# Designing an antibody Fv against a YwpF-like protein

The target is a YwpF-like family protein from Bacillaceae. Its site is a helical stretch that mixes charged and hydrophobic side chains, together with neighbouring strands and loops.

Target sequence: MKTFKLVALQFADKHDKPQPVTLLDGLIINKEDGENHWVLEALLDKEYEVMFQRLMMNKETFKVYATISKKSNDPATLSAVVTHITTIGNRISVLMDGLLTERRTNMSEIVLADLIEKGLSGPQLLTQFRLHLQDKKTTRPSAQ

Starting binder: VH: DVQLKQSGPGLVQPSQSLSITCTVSGFSLTDYVVHWVRQSPGKGLEWLGVILRAGPEFYNAAFISRLTISKDNSKSQVFFKMNSLQANDTGIYYCGRQNDGNAIDYWGQGTSVTVSS VL: DIQMTQTTSSLSASLGDRVTISCRASQDISNKLNWYQQKPDGTVKLLIYYASKLQSGVPSRFSGSGSGTDYSLTISNLEQEDIATYFCQQNRALPFTFGGGTKLEIK

Predicted complex (target, then binder):
């Protein structure tokens, strides 16, 4: 199992648009089970309690966007379910099981645009782009 | 003094939109959550939705397709807009502030809304 | 959704009486139960939250009790100003849901 910092969290609204969650602290854990299973722990203000209670009681699956390690990283998309909620004063700790969904096309376009912005072209561009694609096959977005 | 003052039209034609502004004083919208609740003869008190301090909104499933809640923290205003009103949407609409126990401790005066058939 | 039931829709009592209003949830709500007073002019006031906690500024003749699925509001020494409709409400989970209300009248 490999643990990373969860630095931002968003969930999809009724129009499938990201809605920010005020994340006070967080962890995300790769179970490394070959099935893309992750565990998320989010420390949130108690104002979120009744919403996450609804999700937990209904065993409702919902889409989350998790930014891992650095705020500048592209968010990972997960299908999540709430497994536990703990009240800690005026805060809550929310535990979620997540199934990772990858967005390879968006990542490839971002990398390509970045390499072009850095002035790479021709064989150098192709070489660096291939190395990035090979690196993506072996790691999650959160793995530096 | 905590106060929530509501404004908006009292008579609405069918299929039109309802807009209510809840202007708050005595507290900041960056510190408190605001709910919307209505009371109708057919269904009594119904929770409609909420806007959190950071801005996320959550809605009652029965209203989610036609209700939008928003706010302007700098103006101390919360906005309620509901589209496609019908006769059974007639009632009194309230905004309310959430306390530390997730109860609604201060309520607006209510906006009486009549949808003519 | 969690359904809240107040089986008594109207209640008549005399000044000075002790009155109890009941509320039942369709499932356990872990004391996340609030009581509201609605005056005839439509103004709404929180009385009790978390089943038994008295809101600041509310007279001590109001008290709340219960657990699990069954809750009660008690008004001791009934006064004229207590003429109102009383609603229970759960805040265990969204959507918040309300009882049908109990209208209290003075006989």
């Amino acid at each position: 199992m490999k643990t990373f910092k969860l630095v931002a969290l968003q969930f999809a609204d009724k129009h499938d648009k990201p809605q920010p969650v005020t994340l006070l602290d967080g962890l995300i854990i790769n179970k490394e089970d070959g099935e893309n299973h992750w565990v998320l722990e989010a420390l949130l203000d108690k104002e979120y309690e009744v919403m996450f209670q609804r999700l937990m009681m209904n065993k409702e699956t919902f889409k989350v966007y998790a930014t891992i390690s650095k705020k500048s990283n592209d968010p990972a998309t997960l299908s999540a379910v709430v497994t536990h909620i703990t009240t800690i004063g005026n805060r809550i700790s929310v535990l979620m099981d997540g199934l990772l969904t990858e967005r390879r096309t968006n990542m490839s376009e971002i990398v390509l645009a970045d390499l072009i912005e850095k002035g790479l072209s021709g064989p150098q561009l192709l070489t660096q782009f291939r190395l990035h694609l090979q690196d993506k096959k072996t790691t999650r977005p959160s793995a530096q | 003094d905590v106060q929530l003052k509501q404004s908006g039209p009292g008579l609405v034609q069918p299929s039109q939109s309802l807009s209510i502004t809840c202007t708050v004083s005595g507290f900041s919208l960056t510190d408190y959550v605001v709910h919307w609740v209505r009371q109708s003869p057919g269904k009594g008190l119904e929770w409609l939705g909420v806007i959190l301090r950071a801005g996320p909104e959550f809605y009652n499933a029965a209203f989610i397709s036609r209700l939008t809640i928003s706010k302007d923290n700098s103006k101390s205003q919360v906005f309620f807009k509901m589209n496609s009103l019908q006769a059974n949407d007639t009632g009194i609409y309230y905004c309310g502030r959430q306390n530390d126990g997730n109860a609604i401790d201060y309520w607006g005066q209510g906006t009486s809304v009549t949808v003519s058939s | 959704d969690i359904q809240m039931t107040q089986t008594t829709s109207s209640l008549s009592a005399s000044l000075g009486d002790r009155v109890t209003i009941s509320c039942r949830a369709s499932q356990d709500i872990s004391n996340k139960l609030n009581w509201y007073q609605q005056k005839p002019d439509g103004t709404v006031k929180l009385l009790i939250y978390y089943a038994s906690k008295l809101q600041s500024g509310v007279p001590s003749r109001f008290s709340g009790s219960g657990s699990g699925t069954d809750y009660s509001l008690t008004i001791s020494n009934l006064e004229q100003e207590d003429i109102a409709t009383y609603f229970c409400q759960q805040n265990r989970a969204l959507p918040f849901t309300f009882g049908g209300g109990t209208k209290l009248e003075i006989k």

Binder residues carry H: (heavy chain) or L: (light chain), target residues have no prefix, and numbering is sequential along each chain. All structures and outcomes here come from computation rather than measurement.

## Trial 1

Is a colleague right to think that H:P56R/L:R92G/L:L94Y binds more poorly than the starting design?

Result: No, it is predicted to bind more strongly, and becomes the running best.

In CDR-H2, H:R56 keeps proline's contact with F11 and adds a hydrogen bond to the A12 backbone. In CDR-L3, L:Y94 still rests against V50 and M51, but loses leucine's R54 contact and backbone hydrogen bond with V50. L:G92, like the arginine before it, only grazes the helix. Elsewhere, CDR-H3 gains contacts while L:K32 loses its salt bridge to E49. No single change can take the credit.

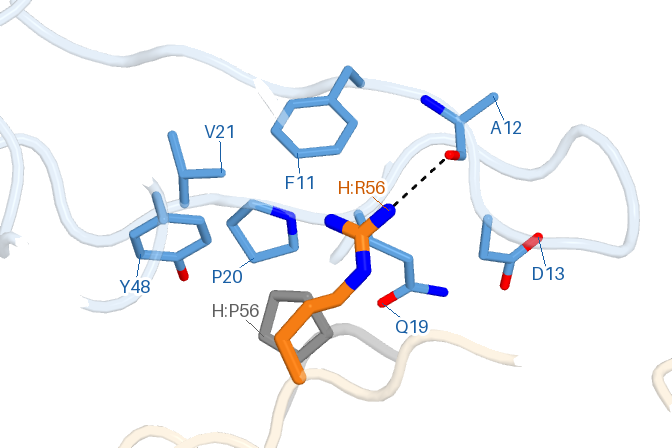
H:P56R near F11 and A12, with the old side chain gray, the new one orange and target residues blue. The close-ups each come from a single predicted structure, whose polar contacts are dashed; the text goes by what most predictions agree on, which may be fewer bonds.

## Trial 2

Could L:G92R cost the binder some of its grip?

Result: No, the predicted grip tightens, and the change is kept.

The restored arginine hydrogen-bonds to Q53 and lies against M57, probably because it has the reach that glycine lacks. The salt bridge from L:K32 to E49 also returns. The preceding gain therefore seems to have come despite the glycine.

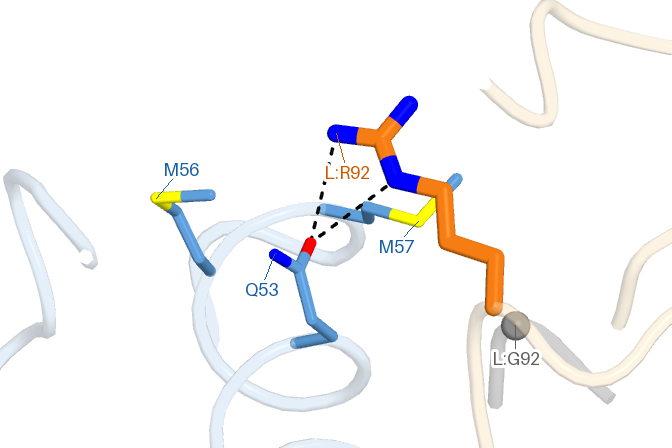
L:G92R beside Q53 and M57.

## Trial 3

How would you characterise the effect of H:V33R/H:L52K?

Result: Strongly unfavourable, as predicted binding suffers greatly.

In the running best, H:V33 just brushes E47, while H:L52 sits against E47 and Y48. Positive charges might seem to suit a glutamate, but the variant cannot be placed reliably on the target. Crowding or buried charge may be responsible.

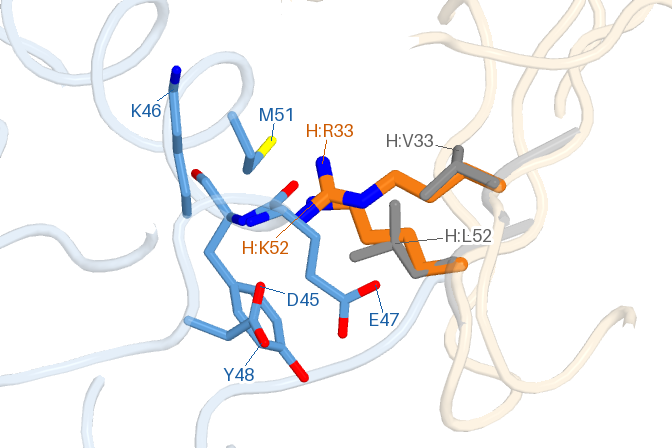
H:V33R/H:L52K laid onto the earlier design's pose, near E47 and Y48.

## Trial 4

Would you expect H:D100N/L:Y94L to improve, impair or maintain binding?

Result: It likely impairs binding, according to the prediction.

H:N100, like the aspartate, hardly reaches K46. L:L94 recovers its backbone hydrogen bond with V50 and its contact with R54, so the contacts do not explain the decline. The lost aromatic ring or the lost negative charge could matter.

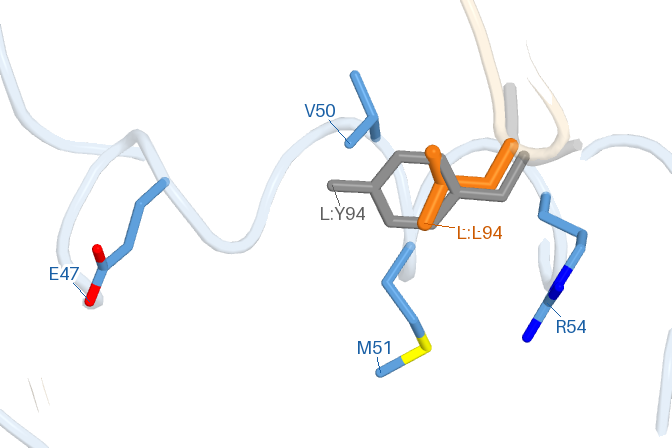
L:Y94L beside V50, M51 and R54.

## Trial 5

Is binding lost with H:L52R/L:Y94L?

Result: Yes, predicted binding declines sharply.

The changes replace the leucine against E47 and Y48 and the tyrosine against V50 and M51, and no dependable complex emerges. Together with trial 3, this suggests that a long, charged side chain is a poor replacement for H:L52, though neither trial isolates it.

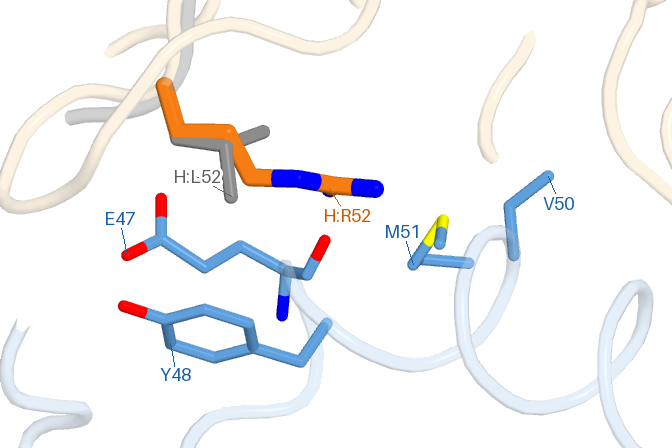
H:L52R superimposed on the earlier design's pose, near E47, Y48 and M51.

## Trial 6

Does H:L52F/H:R56L bind more poorly than the running best, as a colleague suspects?

Result: No, it is predicted to bind more strongly, and both changes are carried forward.

H:F52 keeps the contacts with E47 and Y48 and extends to M51. H:L56 gives up the hydrogen bond to A12 but touches Q19 and M51 as well as F11. Both nonpolar side chains plausibly help cover the hydrophobic patch formed by F11, Y48 and M51.

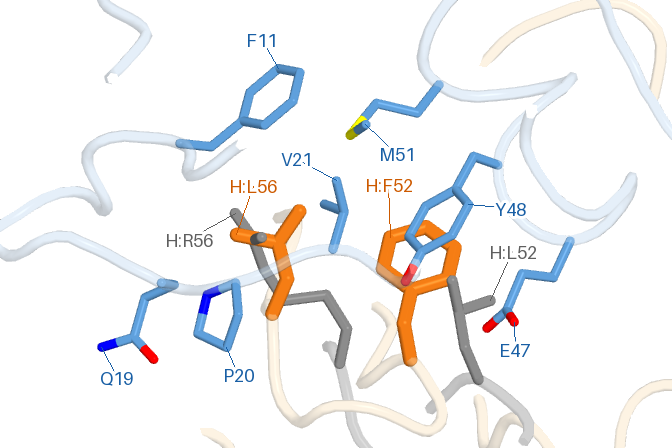
H:L52F/H:R56L among F11, Q19, E47, Y48 and M51.

## Trial 7

Could H:R53H/H:N102H loosen the binder's hold?

Result: Yes, the modelled hold loosens greatly.

H:R53 forms salt bridges with D45 and E47, while H:N102 hydrogen-bonds to the K46 backbone and touches V50. The variant has no trustworthy pose. Histidine is shorter than arginine and mostly neutral, so losing the salt bridges is a likely cause, although H:N102H may contribute.

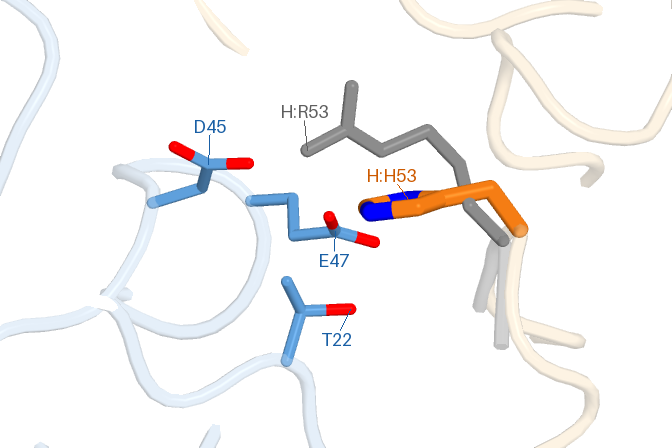
H:R53H laid onto the earlier design's pose, near T22, D45 and E47.

## Trial 8

What effect does H:Y59F/L:R92L have on binding?

Result: Neutral, with predicted binding about the same, so the running best stays.

H:F59 meets K14 as the tyrosine does, suggesting that the hydroxyl is dispensable. L:R92, which now rests only on M57, gives way to a leucine against Q53, perhaps an even trade.

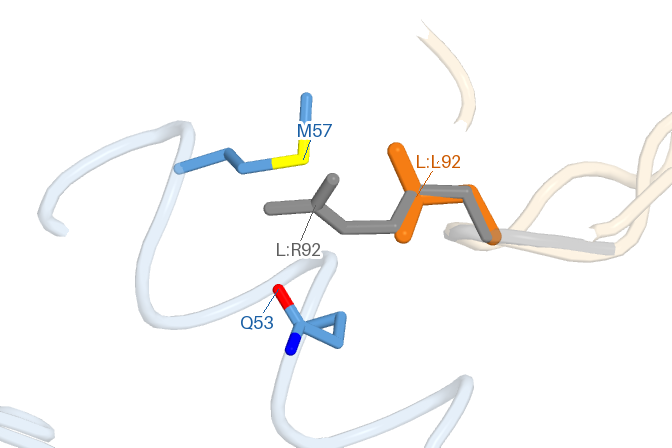
L:R92L beside Q53 and M57.

## Trial 9

Is H:F52I/L:Y94N likely to improve, impair or maintain binding?

Result: It is predicted to impair binding severely.

Both aromatic rings around M51 disappear: H:F52, which also meets E47 and Y48, and L:Y94, which also covers V50. The variant's placement is too uncertain to assign contacts. Branched isoleucine and small, polar asparagine may cover this surface poorly.

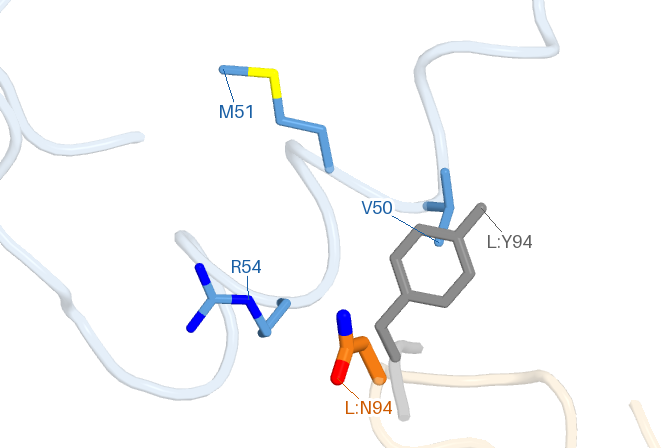
L:Y94N with V50, M51 and R54.

## Trial 10

Is binding lost with L:A93T/L:F96I?

Result: No, predicted binding is preserved, though the changes are not kept.

L:A93 nestles against Q53, R54 and M57; threonine keeps the M57 contact and hydrogen-bonds to the R54 backbone. L:I96 largely loses phenylalanine's contact with V50. The effects may cancel, or both may be small.

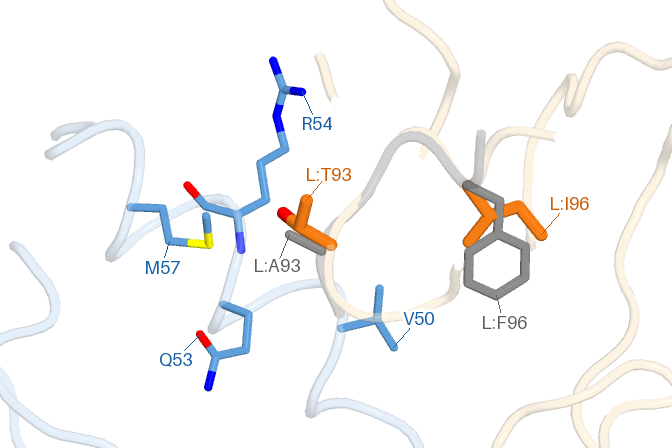
L:A93T/L:F96I near V50, Q53, R54 and M57.

## Trial 11

A colleague expects L:A93G to weaken binding. Do you agree?

Result: No, computed binding is comparable, and the running best stands.

Without the methyl group, L:G93 only skims Q53, R54 and M57, and the salt bridge from L:D1 to R54 also goes. Neither interaction appears essential.

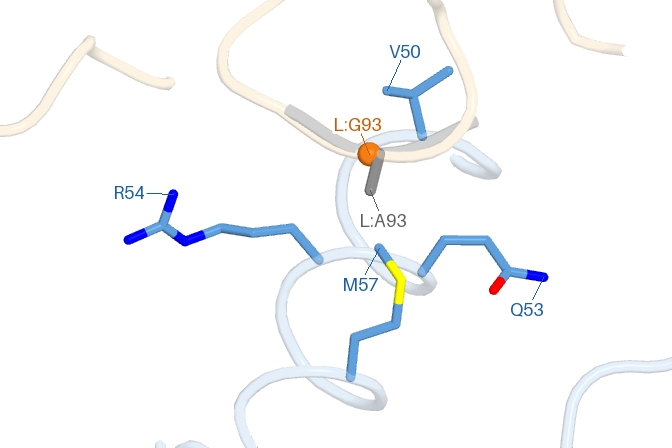
L:A93G facing Q53, R54 and M57.

## Trial 12

Could H:F58I/H:Y59W cost the binder some grip?

Result: Yes, the predicted grip is far looser.

H:F58 lies against M51 and R54, whereas isoleucine keeps only M51. H:W59 still meets K14. Elsewhere, H:F52 loses M51, L:A93 loses Q53 and L:D1 loses its salt bridge. Removing one ring or enlarging its neighbour may unsettle the wider interface.

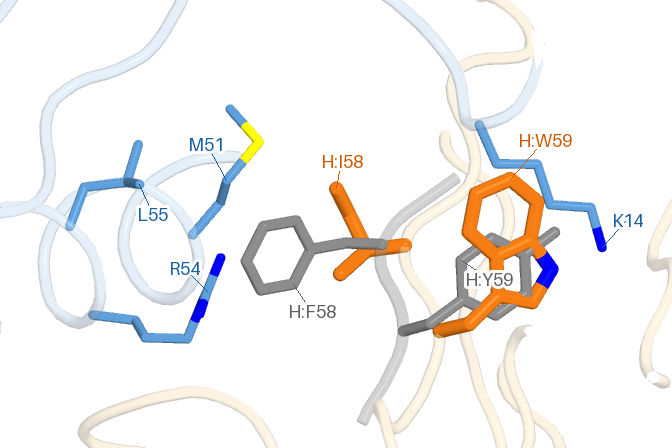
H:F58I/H:Y59W near K14, M51 and R54.

## Trial 13

How would you describe the effect of L:Y94F/L:F96Y?

Result: Neutral, as modelled binding is essentially unaltered; neither change is kept.

L:F94 retains tyrosine's backbone hydrogen bonds with V50 and R54 and still covers V50 and M51. L:Y96 touches V50 as phenylalanine does. The ring of L:Y94 thus seems more important than its hydroxyl.

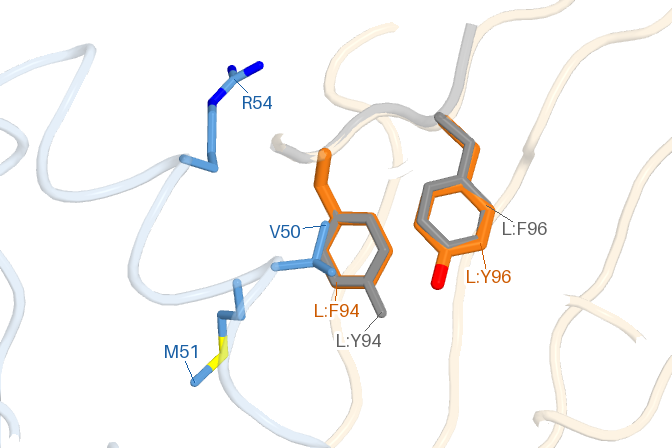
L:Y94F/L:F96Y beside V50, M51 and R54.

## Trial 14

In your estimate, does H:F58T/H:N102D/L:Y94F improve, impair or maintain binding?

Result: It is expected to impair binding.

H:T58 largely loses phenylalanine's contacts with M51 and R54. H:D102 trades a hydrogen bond to the K46 backbone for a salt bridge with K46, but brings negative charge near E49. L:F94 stays against V50 and M51 while losing its hydrogen bond to R54. Since trial 13 tolerates L:Y94F, the heavy-chain changes are the likelier causes.

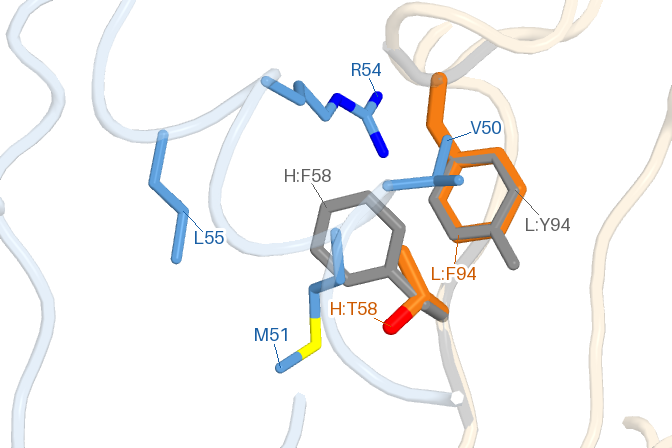
H:F58T/L:Y94F near V50, M51 and R54.

## Trial 15

Does the binder lose affinity with L:N91S/L:F96L?

Result: No, predicted affinity is preserved, and the running best is unchanged.

L:S91, like asparagine, scarcely meets V50. L:L96 gives up most of the ring's contact with V50, and H:N102 loses its hydrogen bond to K46. As in trial 10, the L:F96 ring appears dispensable.

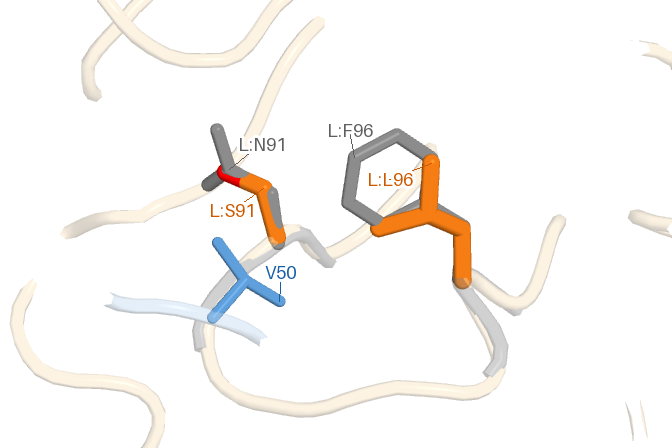
L:N91S/L:F96L beside V50.

## What this target wants from a binder

The overall best design comes from trial 6. It carries H:L52F/H:P56L/L:L94Y and is predicted to bind far better than the start.

Final binder: VH: DVQLKQSGPGLVQPSQSLSITCTVSGFSLTDYVVHWVRQSPGKGLEWLGVIFRAGLEFYNAAFISRLTISKDNSKSQVFFKMNSLQANDTGIYYCGRQNDGNAIDYWGQGTSVTVSS VL: DIQMTQTTSSLSASLGDRVTISCRASQDISNKLNWYQQKPDGTVKLLIYYASKLQSGVPSRFSGSGSGTDYSLTISNLEQEDIATYFCQQNRAYPFTFGGGTKLEIK

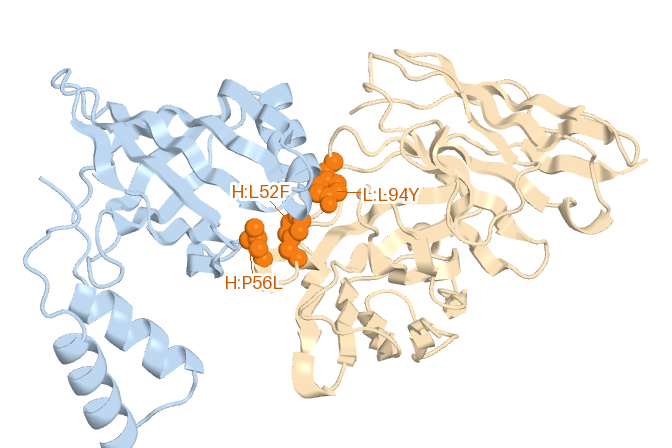
The final complex, with the target pale blue, the binder pale orange and side chains that differ from the start as orange spheres.

The predictions favor hydrophobic cover around M51, supplied by H:F52, H:L56, H:F58 and an aromatic ring such as L:Y94. Beside that patch, they favor keeping H:R53 against the acidic D45 and E47. Arginine outperforms glycine at L:92, where leucine also seems acceptable. L:91, L:93 and L:96 tolerate the modest changes tried.

The predictions disfavor variants with positive charge or isoleucine at H:52, histidine at H:53, smaller branched residues at H:58, or nonaromatic residues at L:94. These changes all come with partners, so each warning is an inference.